Researcher: What surface does this nanobody cover on its target, a bacterial 2Fe-2S ferredoxin-type domain-containing protein?

Target: MTQDNKCKVVFRKDGEKIQLDDIDTGKTLLEIANENDVQIDQACGGNGVCTTCMVKVKSGSENLNEMTEKEEMMGLDPEQPEVRLGCQCIVNGGCCDAEIAF

Starting nanobody: EVQLLESGGGLVQPGGSLRLSCAASGRTSSIAAMAWFRQAPGKERELVSEIHRNGNIFYADSVKGRFTISRDNSKNTLYLQMNSLKPEDTAVYYCNAFSRDYSLYAFYWGQGTLVTVSS

Modelled complex:
């Protein structure tokens, strides 16, 4: 079984909820959104040098990679891991619930 | 509780220049990044350029080499120098600020300034 290779991702924008089941692990939140037609701004193309892909992780931070150096250089705080850049968050399993900032 | 006020828009001929300003007031110490966005009629808003507190700068490909973003921290003012303007640069330009105080965050928007590039 490949259940360890799958995750569930919920995107929230403007009060709307989009639930995506059975998503392959190892992808960023931005990649997952793009592949599933969830609109999320990505002015820098996912390079971690702009704020347009920012998300607030409502639940499931434990299922994401640790905050990246690019995120810390943007002024995000690794001790406050709910505010992340969507292009830097890799989903490793379980469930992640993320509110899109833009 | 950050207020942003843009100025400097107007009508200019192709090849001309304009300098936009965005004055920030209120809790400006919490601002982690400031940016210029633009929205042309019938188009989606797009990021033009962003400057971060640490000095990092982003430019959209369509404006690289023509536009320069800068910030004067003593005046809490963001600038956009726009050179070699083209008709496709016509848009309402908006100032944006990202504010973060620990786990609280917010984006603030100005009301916009119109730039028209036309002969």

Modeller: It covers a cysteine-rich loop, a methionine-bearing helix, neighbouring strands and the C-terminus. Nothing is measured in a lab: the structures are computed, and each effect is judged from the predicted interface. Numbering runs sequentially along each chain, with no antibody scheme. Each round makes nanobody substitutions in the incumbent, the best design so far.

Researcher: What do Asn96Val and Tyr105Asn do in CDR3? Asn96 has no steady contact, while Tyr105 rests on target Lys56 and Val83.

Modeller: They give a poorer predicted binder, with no reliable pose. Either substitution could be responsible.

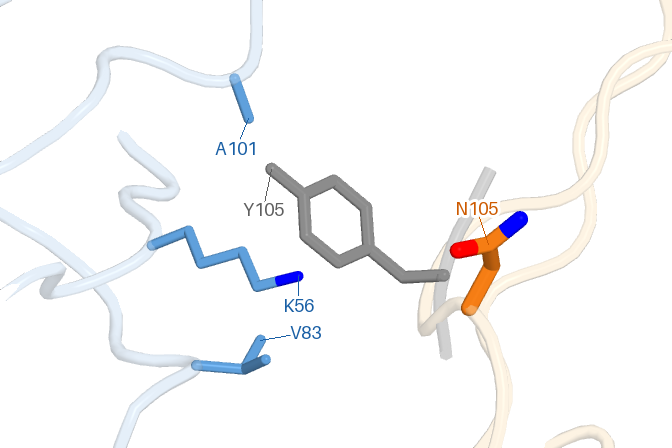
Tyr105Asn near target Lys56, Val83 and Ala101, with the old side chain gray, the new orange and the target blue. Each close-up shows one of several predicted models, with close polar atoms joined by dashes; the discussion ignores those that don't recur across predictions.

Researcher: And Phe58Leu with Arg100Ser? Phe58, in CDR2, lies against target Ala43 and Cys44; Arg100 hydrogen-bonds to the target's Gly75 backbone.

Modeller: This is also a poorer predicted binder, and its placement is uncertain. Losing the flat ring or arginine's reach may matter.

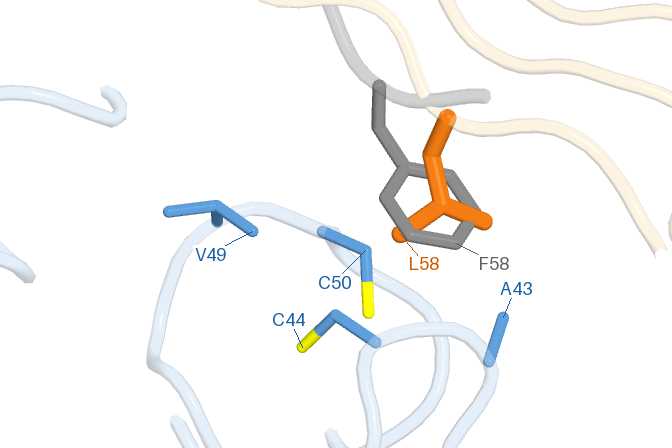
Phe58Leu beside target Ala43, Cys44, Val49 and Cys50.

Researcher: What about Tyr105His and Phe107Tyr? Tyr105 meets target Lys56 and Val83, and CDR3's Phe107 meets target Thr51, Met54 and Phe102.

Modeller: A poorer predicted binder results, without a dependable pose. The added hydroxyl may suit those largely nonpolar neighbours badly.

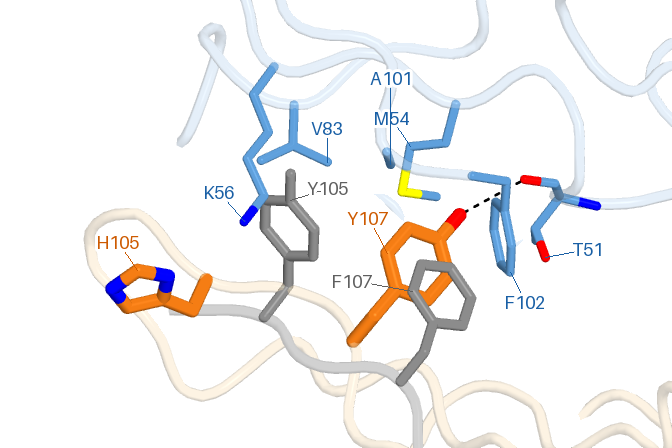
Phe107Tyr and Tyr105His near target Met54, Lys56, Val83 and Phe102.

Researcher: Suppose Tyr105, on that same patch, takes Tyr105Trp, alongside Tyr102Gly, where the tyrosine grazes target Gln80?

Modeller: That is a comparable predicted binder, so the starting design remains the incumbent. The pose is too uncertain to say why.

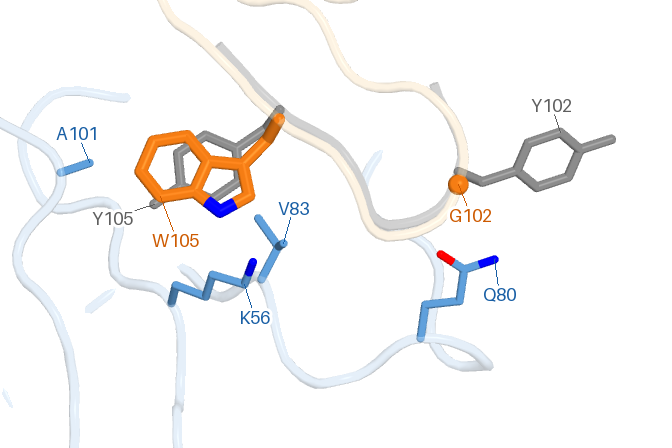
Tyr105Trp and Tyr102Gly near target Lys56, Gln80 and Val83.

Researcher: How about Ala32Val and Ala33Phe in CDR1? Neither alanine touches the target consistently.

Modeller: The pair makes a better predicted binder and becomes the incumbent. Val32 reaches target Gly75, and Phe33 covers target Thr51 and Met54, probably filling space the alanines leave empty. Arg100 now leans on target Asp77, and Tyr105 hydrogen-bonds to the target's Gln80 backbone.

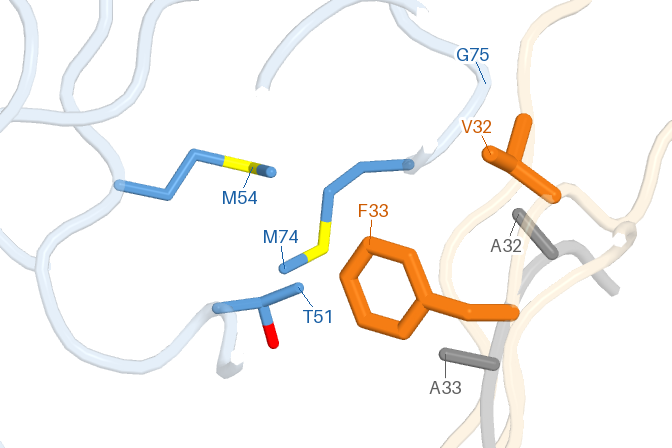
Ala33Phe and Ala32Val near target Thr51, Met54 and Gly75.

Researcher: What of Val32Thr, Glu50His, Tyr102Asn and Tyr105Thr? Besides the contacts just described, Tyr105 touches target Glu82 and Val83. CDR2's Glu50 sits against target Cys50 and hydrogen-bonds to target Thr51, including its backbone.

Modeller: Together they give a far poorer predicted binder that cannot be placed reliably. Glu50 is a suspect, since histidine cannot readily copy a carboxylate's hydrogen bonds.

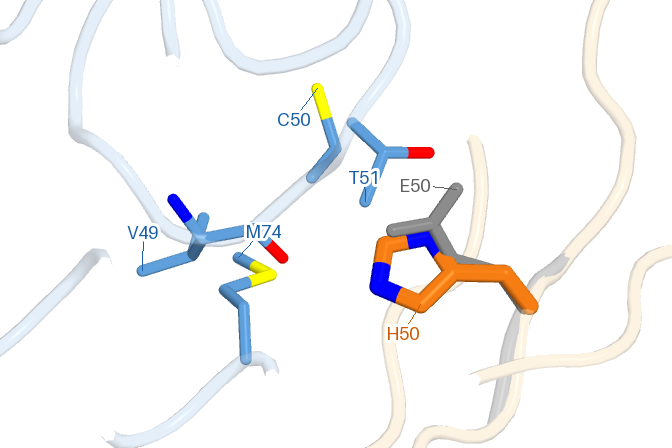
Glu50His, overlaid on the incumbent's pose, near target Cys50 and Thr51.

Researcher: And Val32Tyr, Asn56Gln, Phe58Ile and Tyr105Phe? Val32 and Tyr105 sit as before, CDR2's Asn56 brushes target Met73, and Phe58 now spans target Ala43, Cys44, Val49 and Cys50.

Modeller: Again a far poorer predicted binder, with no trustworthy pose. Tyrosine might crowd position 32, and isoleucine lacks Phe58's broad face, but neither effect is isolated.

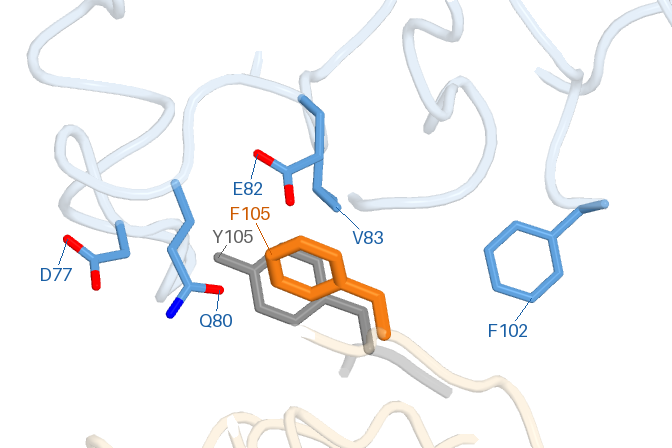
Tyr105Phe near target Gln80, Glu82 and Val83.

Researcher: What happens with Glu50Leu and Phe58Leu, replacing the target Thr51 partner and the ring over the cysteine-rich loop?

Modeller: The variant is a much poorer predicted binder, and its pose is unsettled. Leucine offers neither side-chain hydrogen bonds nor a ring, so two neighbouring anchors probably weaken together.

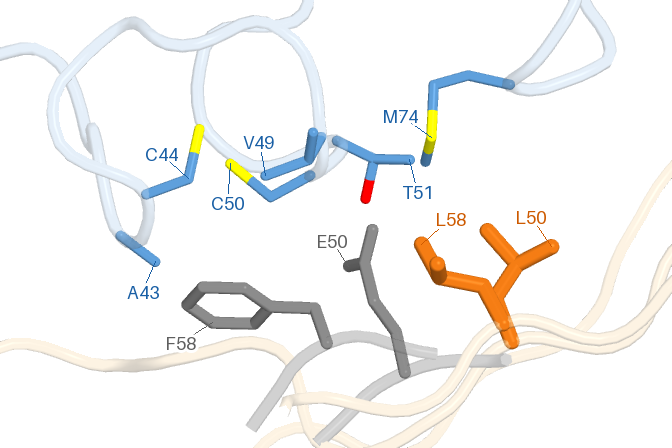
Glu50Leu and Phe58Leu near target Cys44, Val49, Cys50 and Thr51.

Researcher: How do Phe33Ala, Tyr102Glu, Leu104Ile and Tyr105Trp fare? Phe33 covers target Thr51 and Met54, both tyrosines lie by target Gln80, and Leu104 has no regular partner.

Modeller: They yield a poorer predicted binder. Trp105 reaches target Lys56, Val83 and Ala101, but the other three have no lasting contacts, and Val32 leaves target Gly75. Undoing the CDR1 packing is a plausible cause.

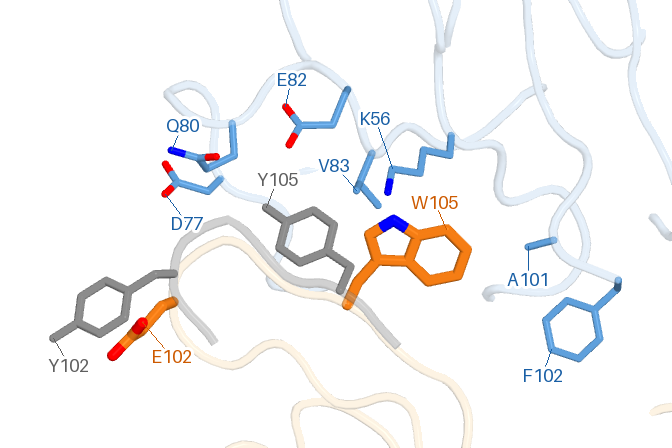
Tyr105Trp and Tyr102Glu near target Lys56, Gln80, Val83 and Ala101.

Researcher: And Phe58Met with Tyr105Trp, replacing the ring on the cysteine-rich loop and the hydrogen bond to target Gln80?

Modeller: This too is a poorer predicted binder, lacking a clear pose. Flexible methionine may cover the loop less well than a rigid ring.

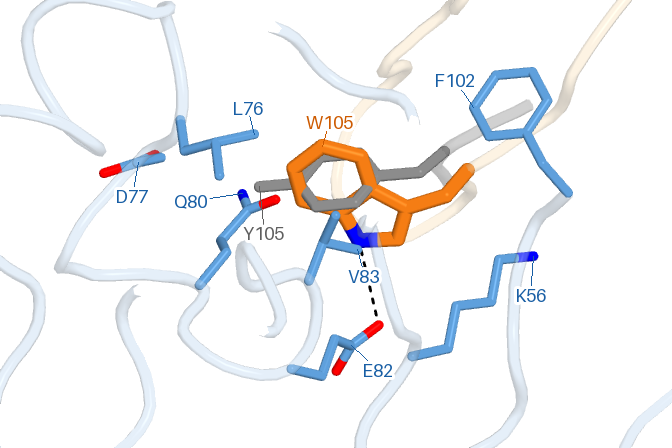
Tyr105Trp near target Gln80, Glu82 and Val83.

Researcher: What about Phe33Trp, over target Thr51 and Met54, with Asn56Thr, at the edge of target Met73?

Modeller: The result is a poorer predicted binder. Trp33 keeps both partners and adds target Leu76, and Tyr102's backbone bonds to target Gln80, while Thr56 loses touch. These contacts don't readily explain the decline.

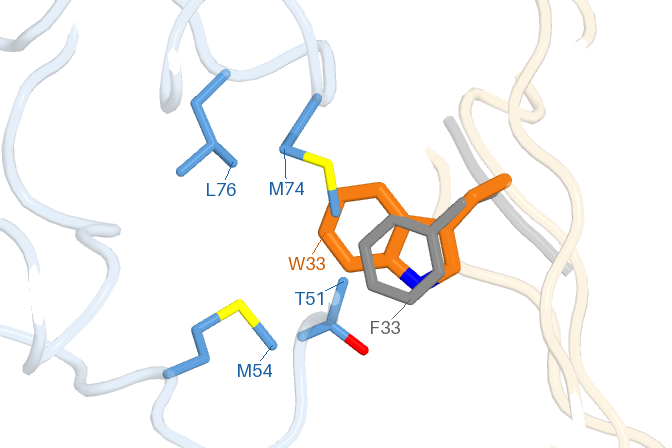
Phe33Trp among target Thr51, Met54, Met74 and Leu76.

Researcher: And Phe58Tyr, on the cysteine-rich loop, with Arg100Asn, where the arginine leans on target Asp77?

Modeller: It is about as good a predicted binder, and the incumbent stays. Tyr58 keeps the ring's contacts and hydrogen-bonds to the target's Ala43 backbone, while Asn100 holds nothing steadily. Gain and loss may cancel, or both may be minor.

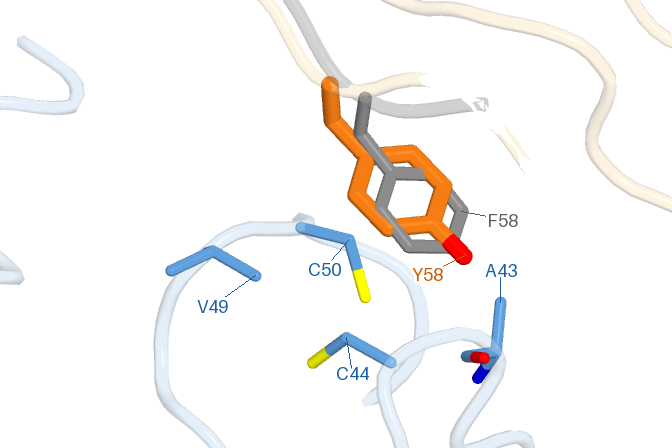
Phe58Tyr against target Ala43, Cys44, Val49 and Cys50.

Researcher: Consider Phe33Ser, His52Ile, Tyr102Thr and Tyr105Phe. CDR2's His52 rests on target Met74; the others keep their earlier partners.

Modeller: That set makes a poorer predicted binder. Ile52 retains target Met74 and Phe105 touches target Gln80 and Val83, but Thr102 loses contact and Ser33 only skims target Thr51. Glu50 and Phe58 also loosen on the loop. A small residue at 33 again seems to leave a gap.

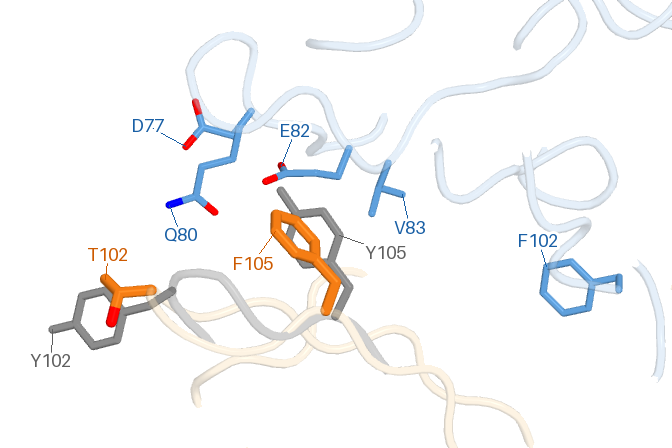
Tyr105Phe and Tyr102Thr near target Gln80, Glu82 and Val83.

Researcher: What do Arg100Phe and Phe107Leu do? Arg100 meets target Asp77, and Phe107 meets target Met54 and Phe102.

Modeller: They produce a better predicted binder, which takes over as incumbent. Phe100 lies on target Gln80, Glu82 and Val83, and Leu107 on target Ala101 and Phe102. Tyr105 loses its hydrogen bond, but His52 and Asn56 gain bonds to the target backbone at Met74 and Met73, respectively. The nanobody may be seating more snugly overall.

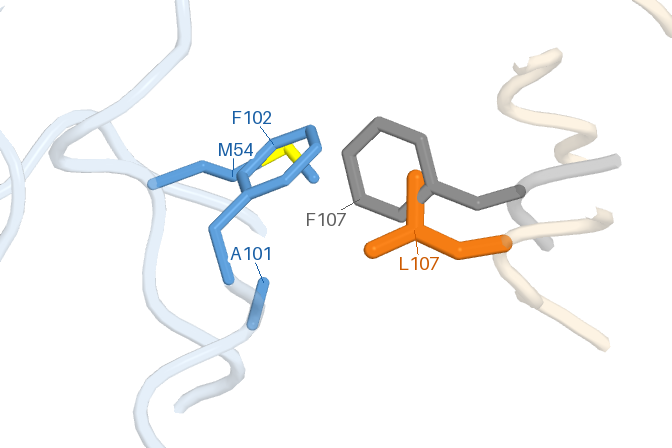
Phe107Leu near target Met54, Ala101 and Phe102.

Researcher: And His52Ser, Phe100Gly, Tyr102Leu and Tyr105Thr? His52 and Phe100 sit as just described, Tyr102 grazes target Gln80, and Tyr105 touches target Lys56, Glu82 and Val83.

Modeller: A better predicted binder emerges, and all four carry forward. Ser52 still touches target Met74, Leu102 settles on target Gln80, which Gly100 only brushes, and Thr105's backbone hydrogen-bonds to target Lys56. Arg53 and Asn54 gain bonds to the target backbone at Gly75 and Glu72, respectively. Shedding bulk may let the loops approach more closely. Tyr105Thr also appears in an earlier, far poorer predicted binder, so its companions apparently matter.

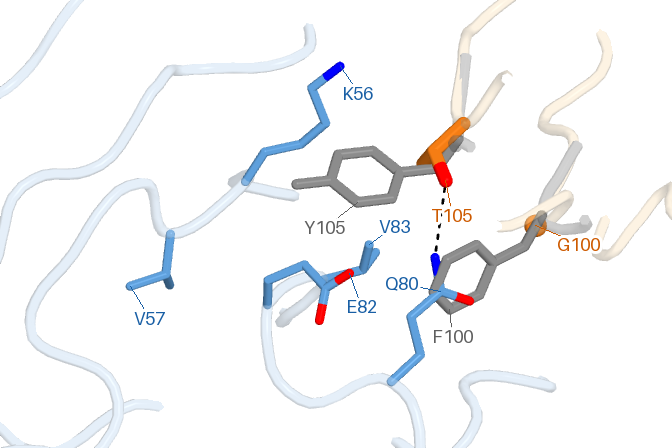
Tyr105Thr and Phe100Gly near target Lys56, Gln80, Glu82 and Val83.

Researcher: What about Val32Leu, against target Gly75, with Phe58His, on the cysteine-rich loop?

Modeller: That is a far poorer predicted binder. Leu32 barely reaches target Gly75 and Leu76, His58 misses target Ala43, and Phe33 shifts from target Phe102 toward Met74 and Leu76. A longer side chain at 32 or a smaller, polar ring at 58 may disturb the fit.

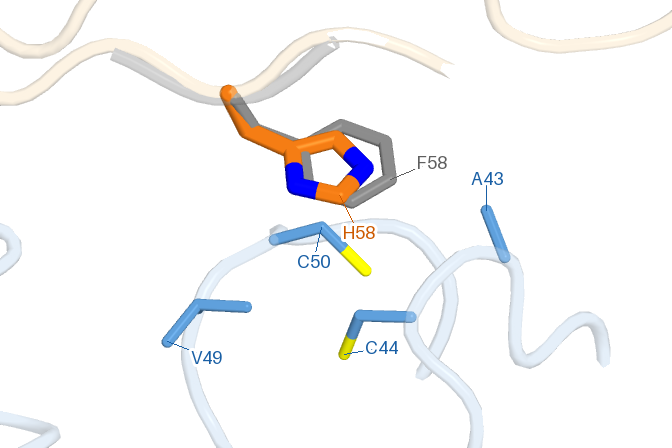
Phe58His beside target Ala43, Cys44, Val49 and Cys50.

Researcher: Which design comes out best overall?

Modeller: The incumbent, carrying Ala32Val, Ala33Phe, His52Ser, Arg100Gly, Tyr102Leu, Tyr105Thr and Phe107Leu. It is a far better predicted binder than the start, though its modelled interface is only moderately confident.

Final nanobody: EVQLLESGGGLVQPGGSLRLSCAASGRTSSIVFMAWFRQAPGKERELVSEISRNGNIFYADSVKGRFTISRDNSKNTLYLQMNSLKPEDTAVYYCNAFSGDLSLTALYWGQGTLVTVSS

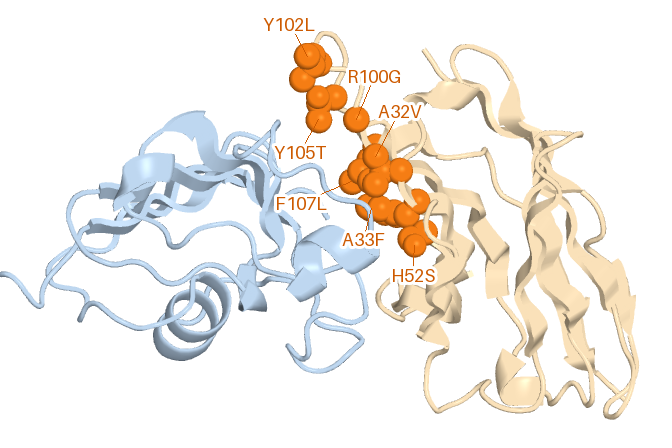
The final complex, target pale blue and nanobody pale orange, with side chains differing from the start as orange spheres.

Researcher: So what does this target want from a binder?

Modeller: The predictions favor a nonpolar centre with hydrogen bonds around it. Phe33, Phe98 and Leu107 cover target Met54, while framework Phe37 and Trp109 help enclose target Phe102. Position 58 suits phenylalanine or tyrosine over the cysteine-rich loop, and Val32 fits against target Gly75. Glu50 hydrogen-bonds to target Thr51, and Arg53, Asn54 and Asn56 to the target backbone around the helix. Positions 52, 100 and 105 can be small, at least alongside Leu102.

The predictions disfavor replacing Glu50 or Val32, shrinking or enlarging Phe33, and putting aliphatic residues or histidine at 58. Every round combines substitutions, so each preference is an inference.